A binder for ACR COG1399 from Eubacteriales had to face two kinds of chemistry at one site: a polar region rich in carboxylates, which are costly to strip of water, and a helical stretch bearing phenylalanines and other greasy side chains. The starting point was a 68-residue minibinder made of two helices joined by a loop. All structures and binding changes here were computed, and none was checked by experiment.

Target: MNINLYDVLTVVGKEMSIETSLEQLQEDFQGEQLVLNSKEPFCVTLKCLEKNVVQIQCNLTIEAKRSCSRCLDDVMCEYPLTICRTVNVEKKEAYTDDASETDEICYIEDCTLDIDRLVLDELFTIIPMNVLCKEDCKGICKVCGTNLNKSTCNCDQTVPDPRMAVFSDIFNQFKEV

Starting binder: SREMDLMMIEMYSEAIERQIKHLKRLIRRFKSTSDGKKSKQLIKNIESVIRHIQMNTMLIEVLLEWLQ

Modelled complex:
């Protein structure tokens, strides 16, 4: 969803609100393909604070279909977002909370706000690297791929190649992340 | 095989590149944010990314030892 900022920038103090939604957005996060939707339609509020400066505000909840890090089953996650950004549209920079510095932004180009990019820029700072379907997920069988939460298998779980045992040790060292 | 080990090194290297880009994004947001709750969440996420980088680095080291 793209919003042209020209109209809101015409008069200092001008404010506008636009209702939108995010539907079936597919994005890569650290190698995981996510499917994202807004739980409900949400409003984006724009206010011209001064020449070329707009404040962007929205509150929404993102539903994300993710994969369990251990068993690979689908996990439905909800992520509430509170977005408030003050941006210079000409310079394509956002002010820090204390307004002492600016930072480059990815969600404004040619006086146009890309809502999907704005939401992703916020979402990707709050979501965890890994999720689990449940706290005590048993994972999958390394040999046959059976989901050990749902059934069992008789596969030998030992690592027959001594060199691959080193990999297993490393993965176990970091499995809590 | 040697060819497979090299492919895995490249795969883990690409994962580290994505993780470094993500780490830079998190650090940028941490510097720009004064809210205490958001800052604590960002620190947790920064620590998690660092642990992933550490793991992938160790995997590459093992693969390099196998190639000798």
């Amino acid at each position: 969803m793209n919003i042209n900022l020209y109209d809101v920038l015409t008069v200092v103090g001008k404010e506008m609100s636009i209702e939108t939604s995010l539907e079936q957005l597919q994005e890569d996060f650290q190698g995981e393909q996510l499917v994202l939707n807004s739980k409900e339609p949400f409003c984006v509020t724009l206010k011209c604070l001064e020449k070329n400066v707009v404040q962007i505000q929205c509150n929404l909840t993102i539903e994300a279909k993710r994969s369990c890090s251990r068993c690979l089953d689908d996990v439905m996650c909800e992520y509430p977002l509170t977005i408030c950004r003050t941006v210079n549209v000409e310079k394509k920079e956002a002010y820090t909370d204390d307004a002492s510095e600016t930072d480059e932004i990815c969600y404004i180009e040619d006086c146009t706000l890309d809502i999907d990019r704005l939401v992703l820029d916020e979402l990707f700072t709050i979501i965890p690297m890994n999720v689990l379907c449940k706290e005590d997920c048993k994972g999958i069988c390394k040999v046959c791929g059976t989901n050990l939460n749902k059934s069992t298998c008789n596969c030998d779980q030992t690592v027959p190649d001594p060199r691959m045992a080193v990999f297993s040790d490393i993965f176990n060292q970091f499995k809590e992340v | 095989s040697r060819e497979m080990d090299l492919m895995m090194i490249e795969m883990y290297s690409e994962a580290i590149e994505r993780q470094i880009k993500h780490l830079k994004r998190l650090i940028r947001r941490f510097k720009s944010t004064s809210d205490g709750k958001k800052s604590k969440q960002l620190i947790k996420n920064i620590e998690s990314v660092i642990r992933h980088i550490q793991m992938n680095t160790m995997l590459i080291e093992v693969l390099l030892e196998w190639l000798q």

Each round mutated the incumbent, meaning the best design so far, and was judged against it.

## Round 1: L26Q+K38F+S48T+V49A

With L26Q+K38F+S48T+V49A present, the binder's hold was predicted to loosen sharply. In the incumbent, Leu26 and Val49 had rested on target Thr125 and Met129 respectively, Ser48 had grazed that methionine, and Lys38 had paired with target Glu122 while hydrogen bonding to the target's Thr82 backbone. The variant could not be placed reliably, so its contacts were unknown. Losing charge and packing together was a plausible cause.

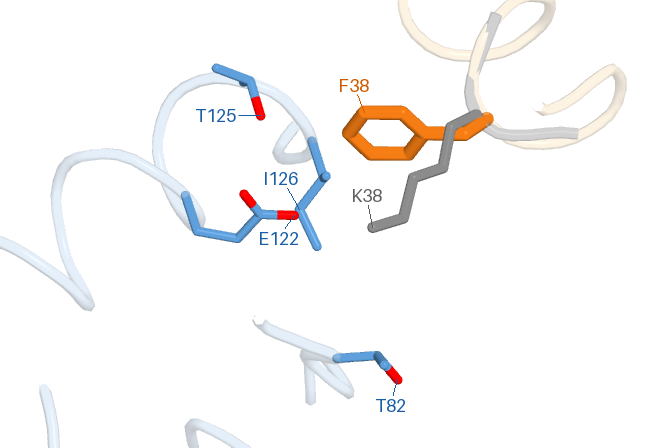
K38F, with the variant overlaid on the earlier pose, showing the old side chain in gray, the new one in orange and target Thr82, Glu122, Thr125 and Ile126 in blue. In every panel, a dashed line is a polar contact in that particular model; the text follows the consensus of the predictions, so the two can differ.

## Round 2: R29T+S48M+R51L+E65D

The R29T+S48M+R51L+E65D variant's predicted affinity decreased. Binder Thr29 still touched target Thr125 but lacked the arginine's salt bridge to target Glu122. Binder Met48 made only glancing contact, position 51 shifted from target Val177 to Phe174, and position 65 had no lasting partner before or after. The missing salt bridge was a reasonable suspect, though this round did not isolate it.

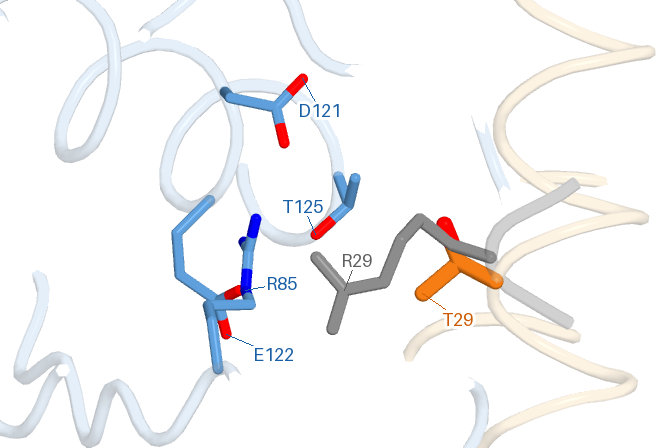
R29T beside target Arg85, Asp121, Glu122 and Thr125.

## Round 3: S32A

S32A stabilized the modelled complex and was carried forward. Like the serine, binder Ala32 lay against target Thr96 and made a backbone-to-backbone hydrogen bond with target Asp97, so the contacts did not explain the gain. Alanine favors helices more than serine does, and it may have steadied the end of the first helix.

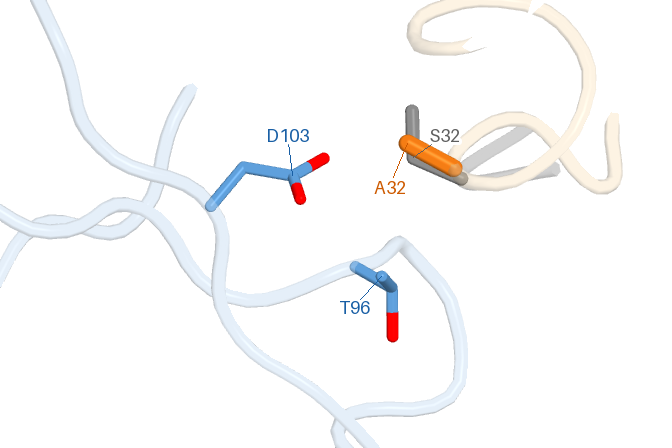
S32A with target Thr96 and Asp103.

## Round 4: A32N+S34H+H52F+W66T

For A32N+S34H+H52F+W66T, the computed change in binding was a decrease. Binder Asn32 hydrogen bonded to target Asp103 but lost the backbone pairing with target Asp97, and binder His34 gave up the serine's side-chain bond to that same Asp97. Binder Phe52 touched target Asn130 without the histidine's hydrogen bond. Binder Thr66 bonded to target Arg163 but lacked the tryptophan's contact with target Phe167. Any of these losses could have contributed.

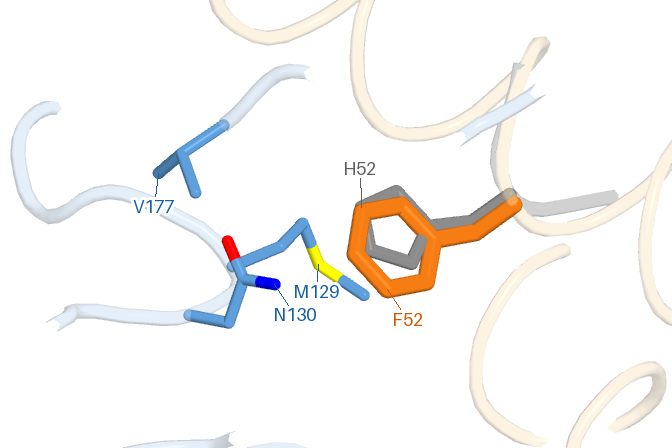
H52F with target Met129, Asn130 and Val177.

## Round 5: D5Y

The binder with D5Y was a comparable hit to the incumbent in the prediction, and it was not kept. Binder Asp5 had formed a salt bridge with target Arg163, and tyrosine offered a hydrogen bond in its place. Either polar contact apparently served, or neither contributed much.

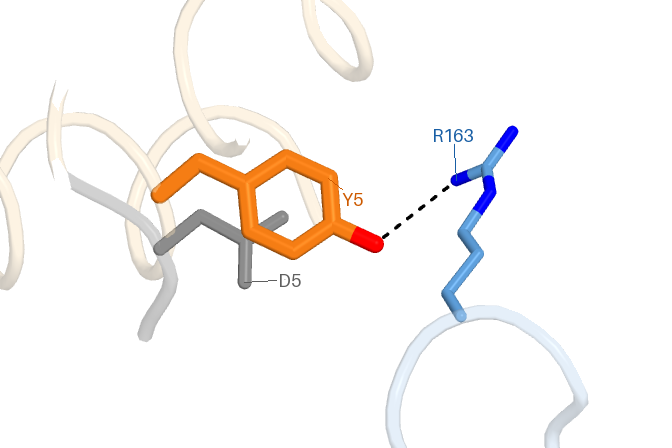
D5Y next to target Arg163.

## Round 6: Q19G+K38M+Q41E+L59F

Once Q19G+K38M+Q41E+L59F was in place, the predicted hold loosened greatly. Binder Gly19 lost the backbone hydrogen bond to target Gln30, and binder Met38 kept none of the lysine's bonds to target Thr82 and Glu122. Binder position 41 still only brushed target Ile126, while binder Phe59 retained the leucine's hydrophobic partners. Binder Ala32 and Ser34 also lost their backbone bonds to target Asp97. Both variants lacking Lys38 had fared very poorly, which suggested a role for its charge without proving one.

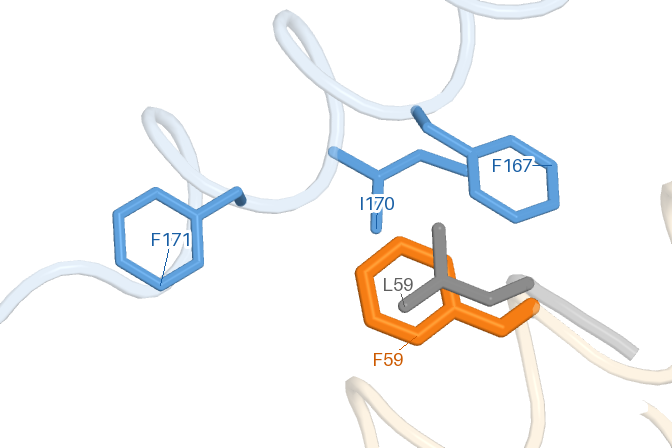
L59F against target Phe167, Ile170 and Phe171.

## Round 7: Q54K

The Q54K variant's computed affinity was maintained, and the incumbent stayed. Binder Lys54 leaned on target Phe174 as the glutamine had, probably because both can present methylene groups to the ring. Nearby, binder Ser48 gained a hydrogen bond to target Glu176, while packing against target Val177 was lost.

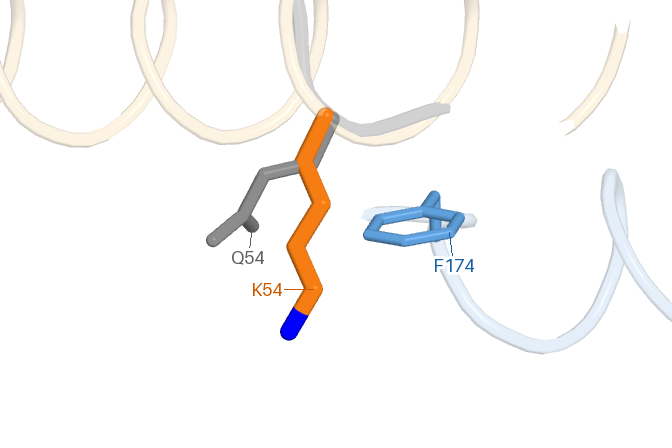
Q54K beside target Phe174.

## Round 8: S48E

The predicted outcome of S48E was a less stable complex. Locally the mutation looked attractive: binder Ser48 had only skimmed target Met129 and Val177, whereas glutamate packed against that methionine and hydrogen bonded to its backbone. Farther away, however, binder Ala32 left target Thr96, and the backbone bonds from binder Ala32 and Ser34 to target Asp97 disappeared. The new contact may have shifted the binder at the expense of its loop end.

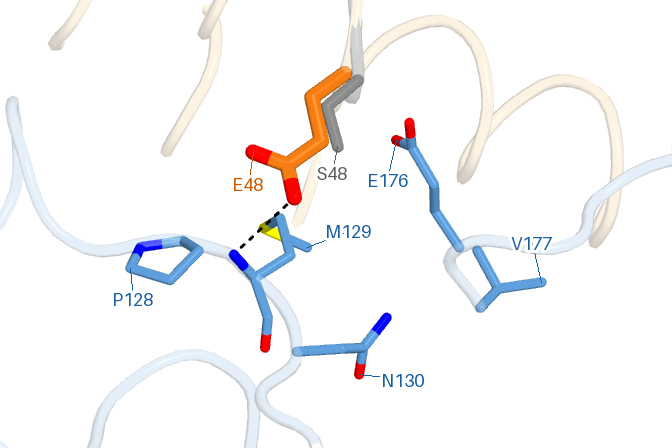
S48E among target Pro128, Met129, Asn130, Glu176 and Val177.

## Round 9: R29L

The binding change predicted for R29L was a large decrease. Leucine preserved the contact with target Thr125 but could not replace the salt bridge to target Glu122, and binder Ala32 and Ser34 again lost their backbone bonds to target Asp97. Binder Arg29 had sat near the like charge of target Arg85, yet removing it brought no net relief. Together with the threonine in round 2, this suggested that pairing with the acidic target helix outweighed the repulsion.

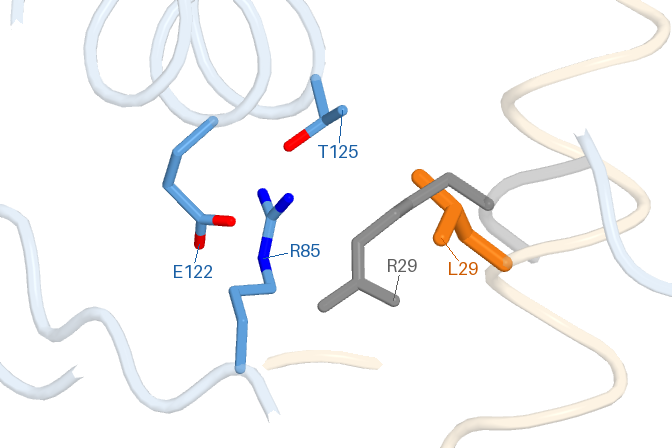
R29L with target Arg85, Glu122 and Thr125.

## Round 10: R51K

With R51K, the binder was modelled as roughly the incumbent's equal and did not replace it. Binder Lys51 lay along target Phe174 and Val177 just as the arginine had, consistent with both offering a long aliphatic stem and a positive tip.

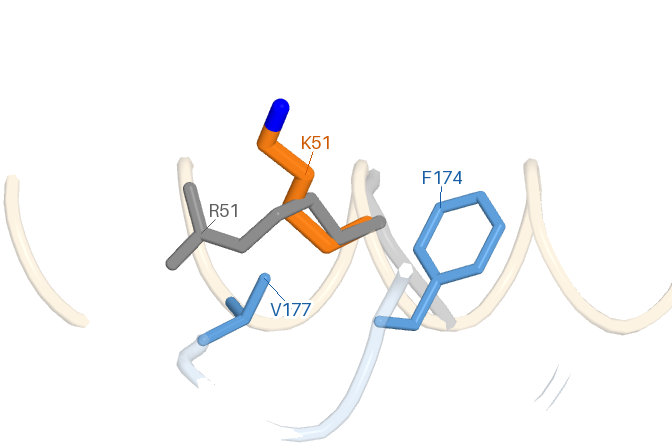
R51K alongside target Phe174 and Val177.

## Round 11: A32K

With A32K present, the hold on the target was expected to loosen. Binder Lys32 still met target Thr96, but its backbone pairing with target Asp97 vanished, as did the hydrogen bonds from binder Ser34 to that aspartate. A positive charge near acidic residues was not enough. As with asparagine in round 4, a larger side chain may have hindered the close approach of the backbones.

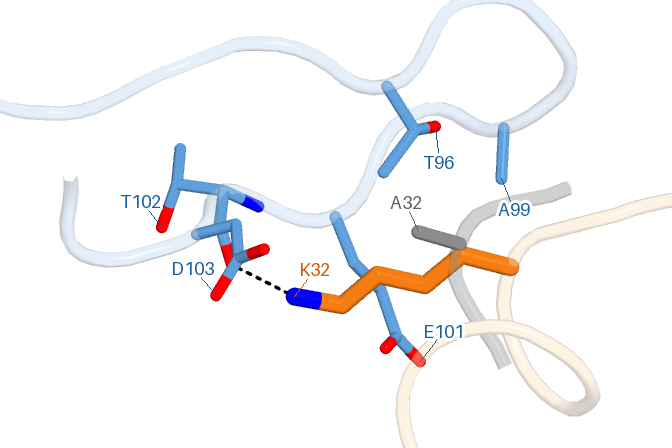
A32K near target Thr96, Ala99, Glu101, Thr102 and Asp103.

## Round 12: R18M

Predicted affinity was maintained in the R18M variant, which was not adopted. Binder Met18 reproduced the arginine's packing and backbone hydrogen bond with target Gln30. Neither contact seemed to need the guanidinium group, in contrast to the salt bridge at binder position 29.

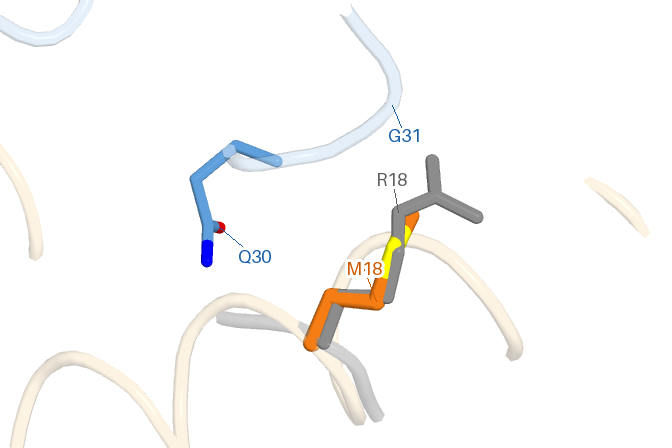
R18M by target Gln30 and Gly31.

## Round 13: M8Y+S34N+L42V+L59Q

M8Y+S34N+L42V+L59Q was predicted to destabilize the complex. Binder Leu59 had nestled among target Phe167, Ile170 and Phe171, whereas glutamine merely grazed target Pro162 and Ala165. Binder position 8 moved from target Phe167 to Arg163, binder Asn34 lost the side-chain bond to target Asp97, and position 42 remained marginal. A polar amide probably suited the greasy patch poorly, although the other mutations could have shared the blame.

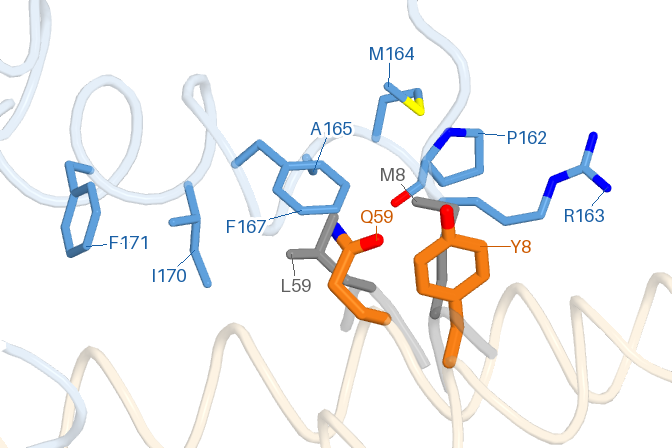
L59Q and M8Y with target Pro162, Arg163, Met164, Ala165, Phe167, Ile170 and Phe171.

## Round 14: V62P

The computed binding change for V62P was essentially none, and valine stayed. Binder Pro62 kept the contact with target Val166 and dropped the one with target Phe167, while binder Trp66 also settled against that target valine. Proline usually disrupts helices, so its tolerance here may have reflected a location near the chain's end.

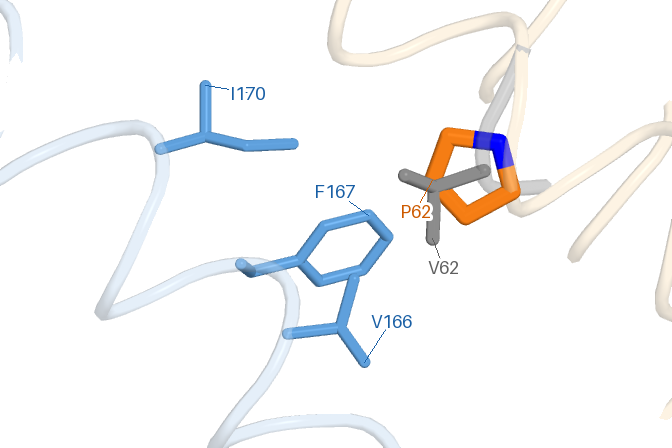
V62P facing target Val166, Phe167 and Ile170.

## Round 15: Q41T+Q54K+M58A+V62A

The binder with Q41T+Q54K+M58A+V62A was a stronger predicted hit and became the incumbent. Binder Thr41 packed against target Ile126, which glutamine had hardly reached, and binder Lys54 stayed on target Phe174. Binder Ala58 kept target Ile170 but released Phe174, while binder Ala62 only skimmed the hydrophobic patch. Elsewhere, binder Ser48 and Arg51 engaged target Glu176, and binder Arg29 bonded to the backbone of target Asp121.

Q54K alone had been neutral, which pointed to the other mutations or to the combination. The threonine's packing, or closer seating allowed by the alanines, might have helped, but neither was isolated.

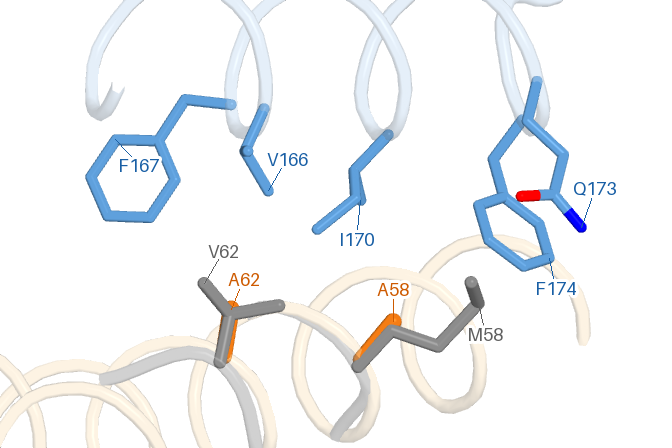
M58A and V62A opposite target Val166, Phe167, Ile170, Gln173 and Phe174.

## Round 16: Q19N

With Q19N in place, the predicted hold stayed about the same, so glutamine remained. Binder Asn19 kept the backbone hydrogen bond to target Gln30 and added a side-chain bond, while binder Arg51 lost its salt bridge to target Glu176. Surface hydrogen bonds compete with water, so the addition may have been worth little.

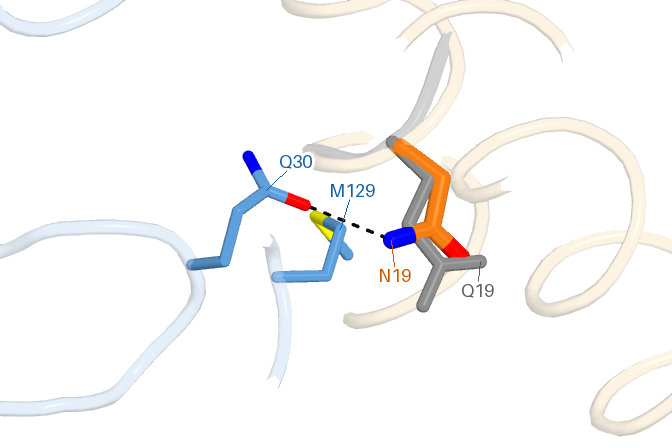
Q19N with target Gln30 and Met129.

## Round 17: E61K

The E61K variant's modelled affinity was maintained, and the incumbent stood. Neither glutamate nor lysine at binder position 61 made a persistent contact with the target, which probably explained why even a charge reversal was tolerated.

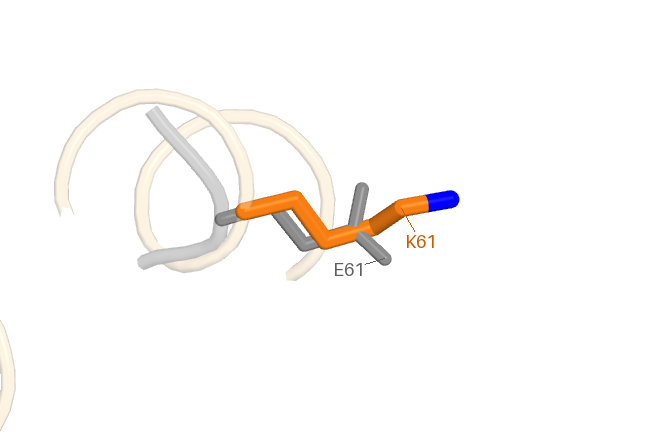
E61K, with no target residue near enough to be drawn.

## Round 18: S39A

S39A left the complex's predicted stability about unchanged and was not retained. Binder position 39 had no regular partner on the target in either form. Binder Ser34 traded a hydrogen bond for packing at target Asp97, and binder Asn45 gained a bond to the backbone of target Ile127, with no evident net effect.

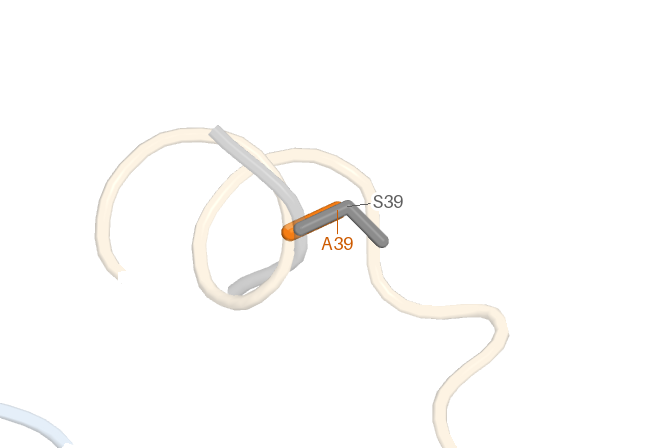
S39A, with no target residue within drawing range.

## The resulting design

The best design overall was the round 15 variant, which carried S32A+Q41T+Q54K+M58A+V62A. It was predicted to bind better than the start, and its interface was modelled with confidence.

Final binder: SREMDLMMIEMYSEAIERQIKHLKRLIRRFKATSDGKKSKTLIKNIESVIRHIKMNTALIEALLEWLQ

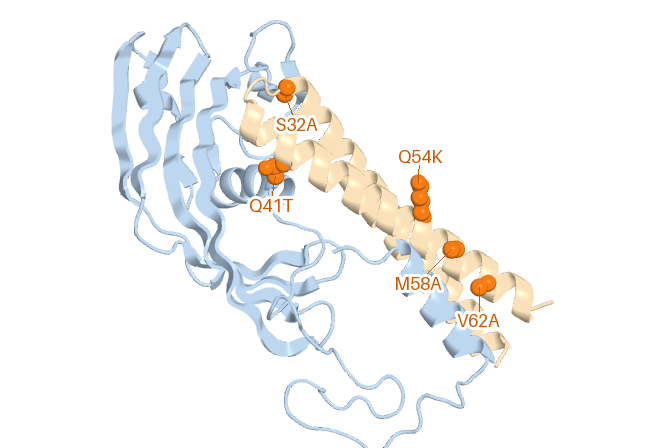
The whole final complex, with the target in pale blue, the binder in pale orange and side chains that differ from the start as orange spheres.

On the polar side, the predictions favored positive side chains facing the target's acidic helix: binder Arg29 at target Asp121 and Glu122 and, on less direct evidence, binder Lys38 at that same glutamate. They also favored a small residue at binder position 32, with alanine the best of those tried, and a loop able to hydrogen bond to target Asp97, as binder Thr33 and Ser34 did.

On the greasy side, the favored models placed binder Met8, Met55, Leu59, Leu63 and Trp66 against the target helix bearing Phe167, Ile170, Phe171 and Phe174. Between the two regions, binder Thr41 met target Ile126, and binder Val49 and His52 covered target Met129. None of these binder positions was tested alone. Bulk appeared unnecessary at binder positions 58 and 62, and positions 5, 18, 39, 54 and 61 tolerated the substitutions tried.

The predictions argued against removing the charge at binder position 29, enlarging position 32 or placing glutamate at 48, and more tentatively against replacing Lys38 or Leu59. They consistently favored keeping the binder's backbone paired with target Asp97, since every variant modelled without that pairing fared worse, whatever it gained elsewhere.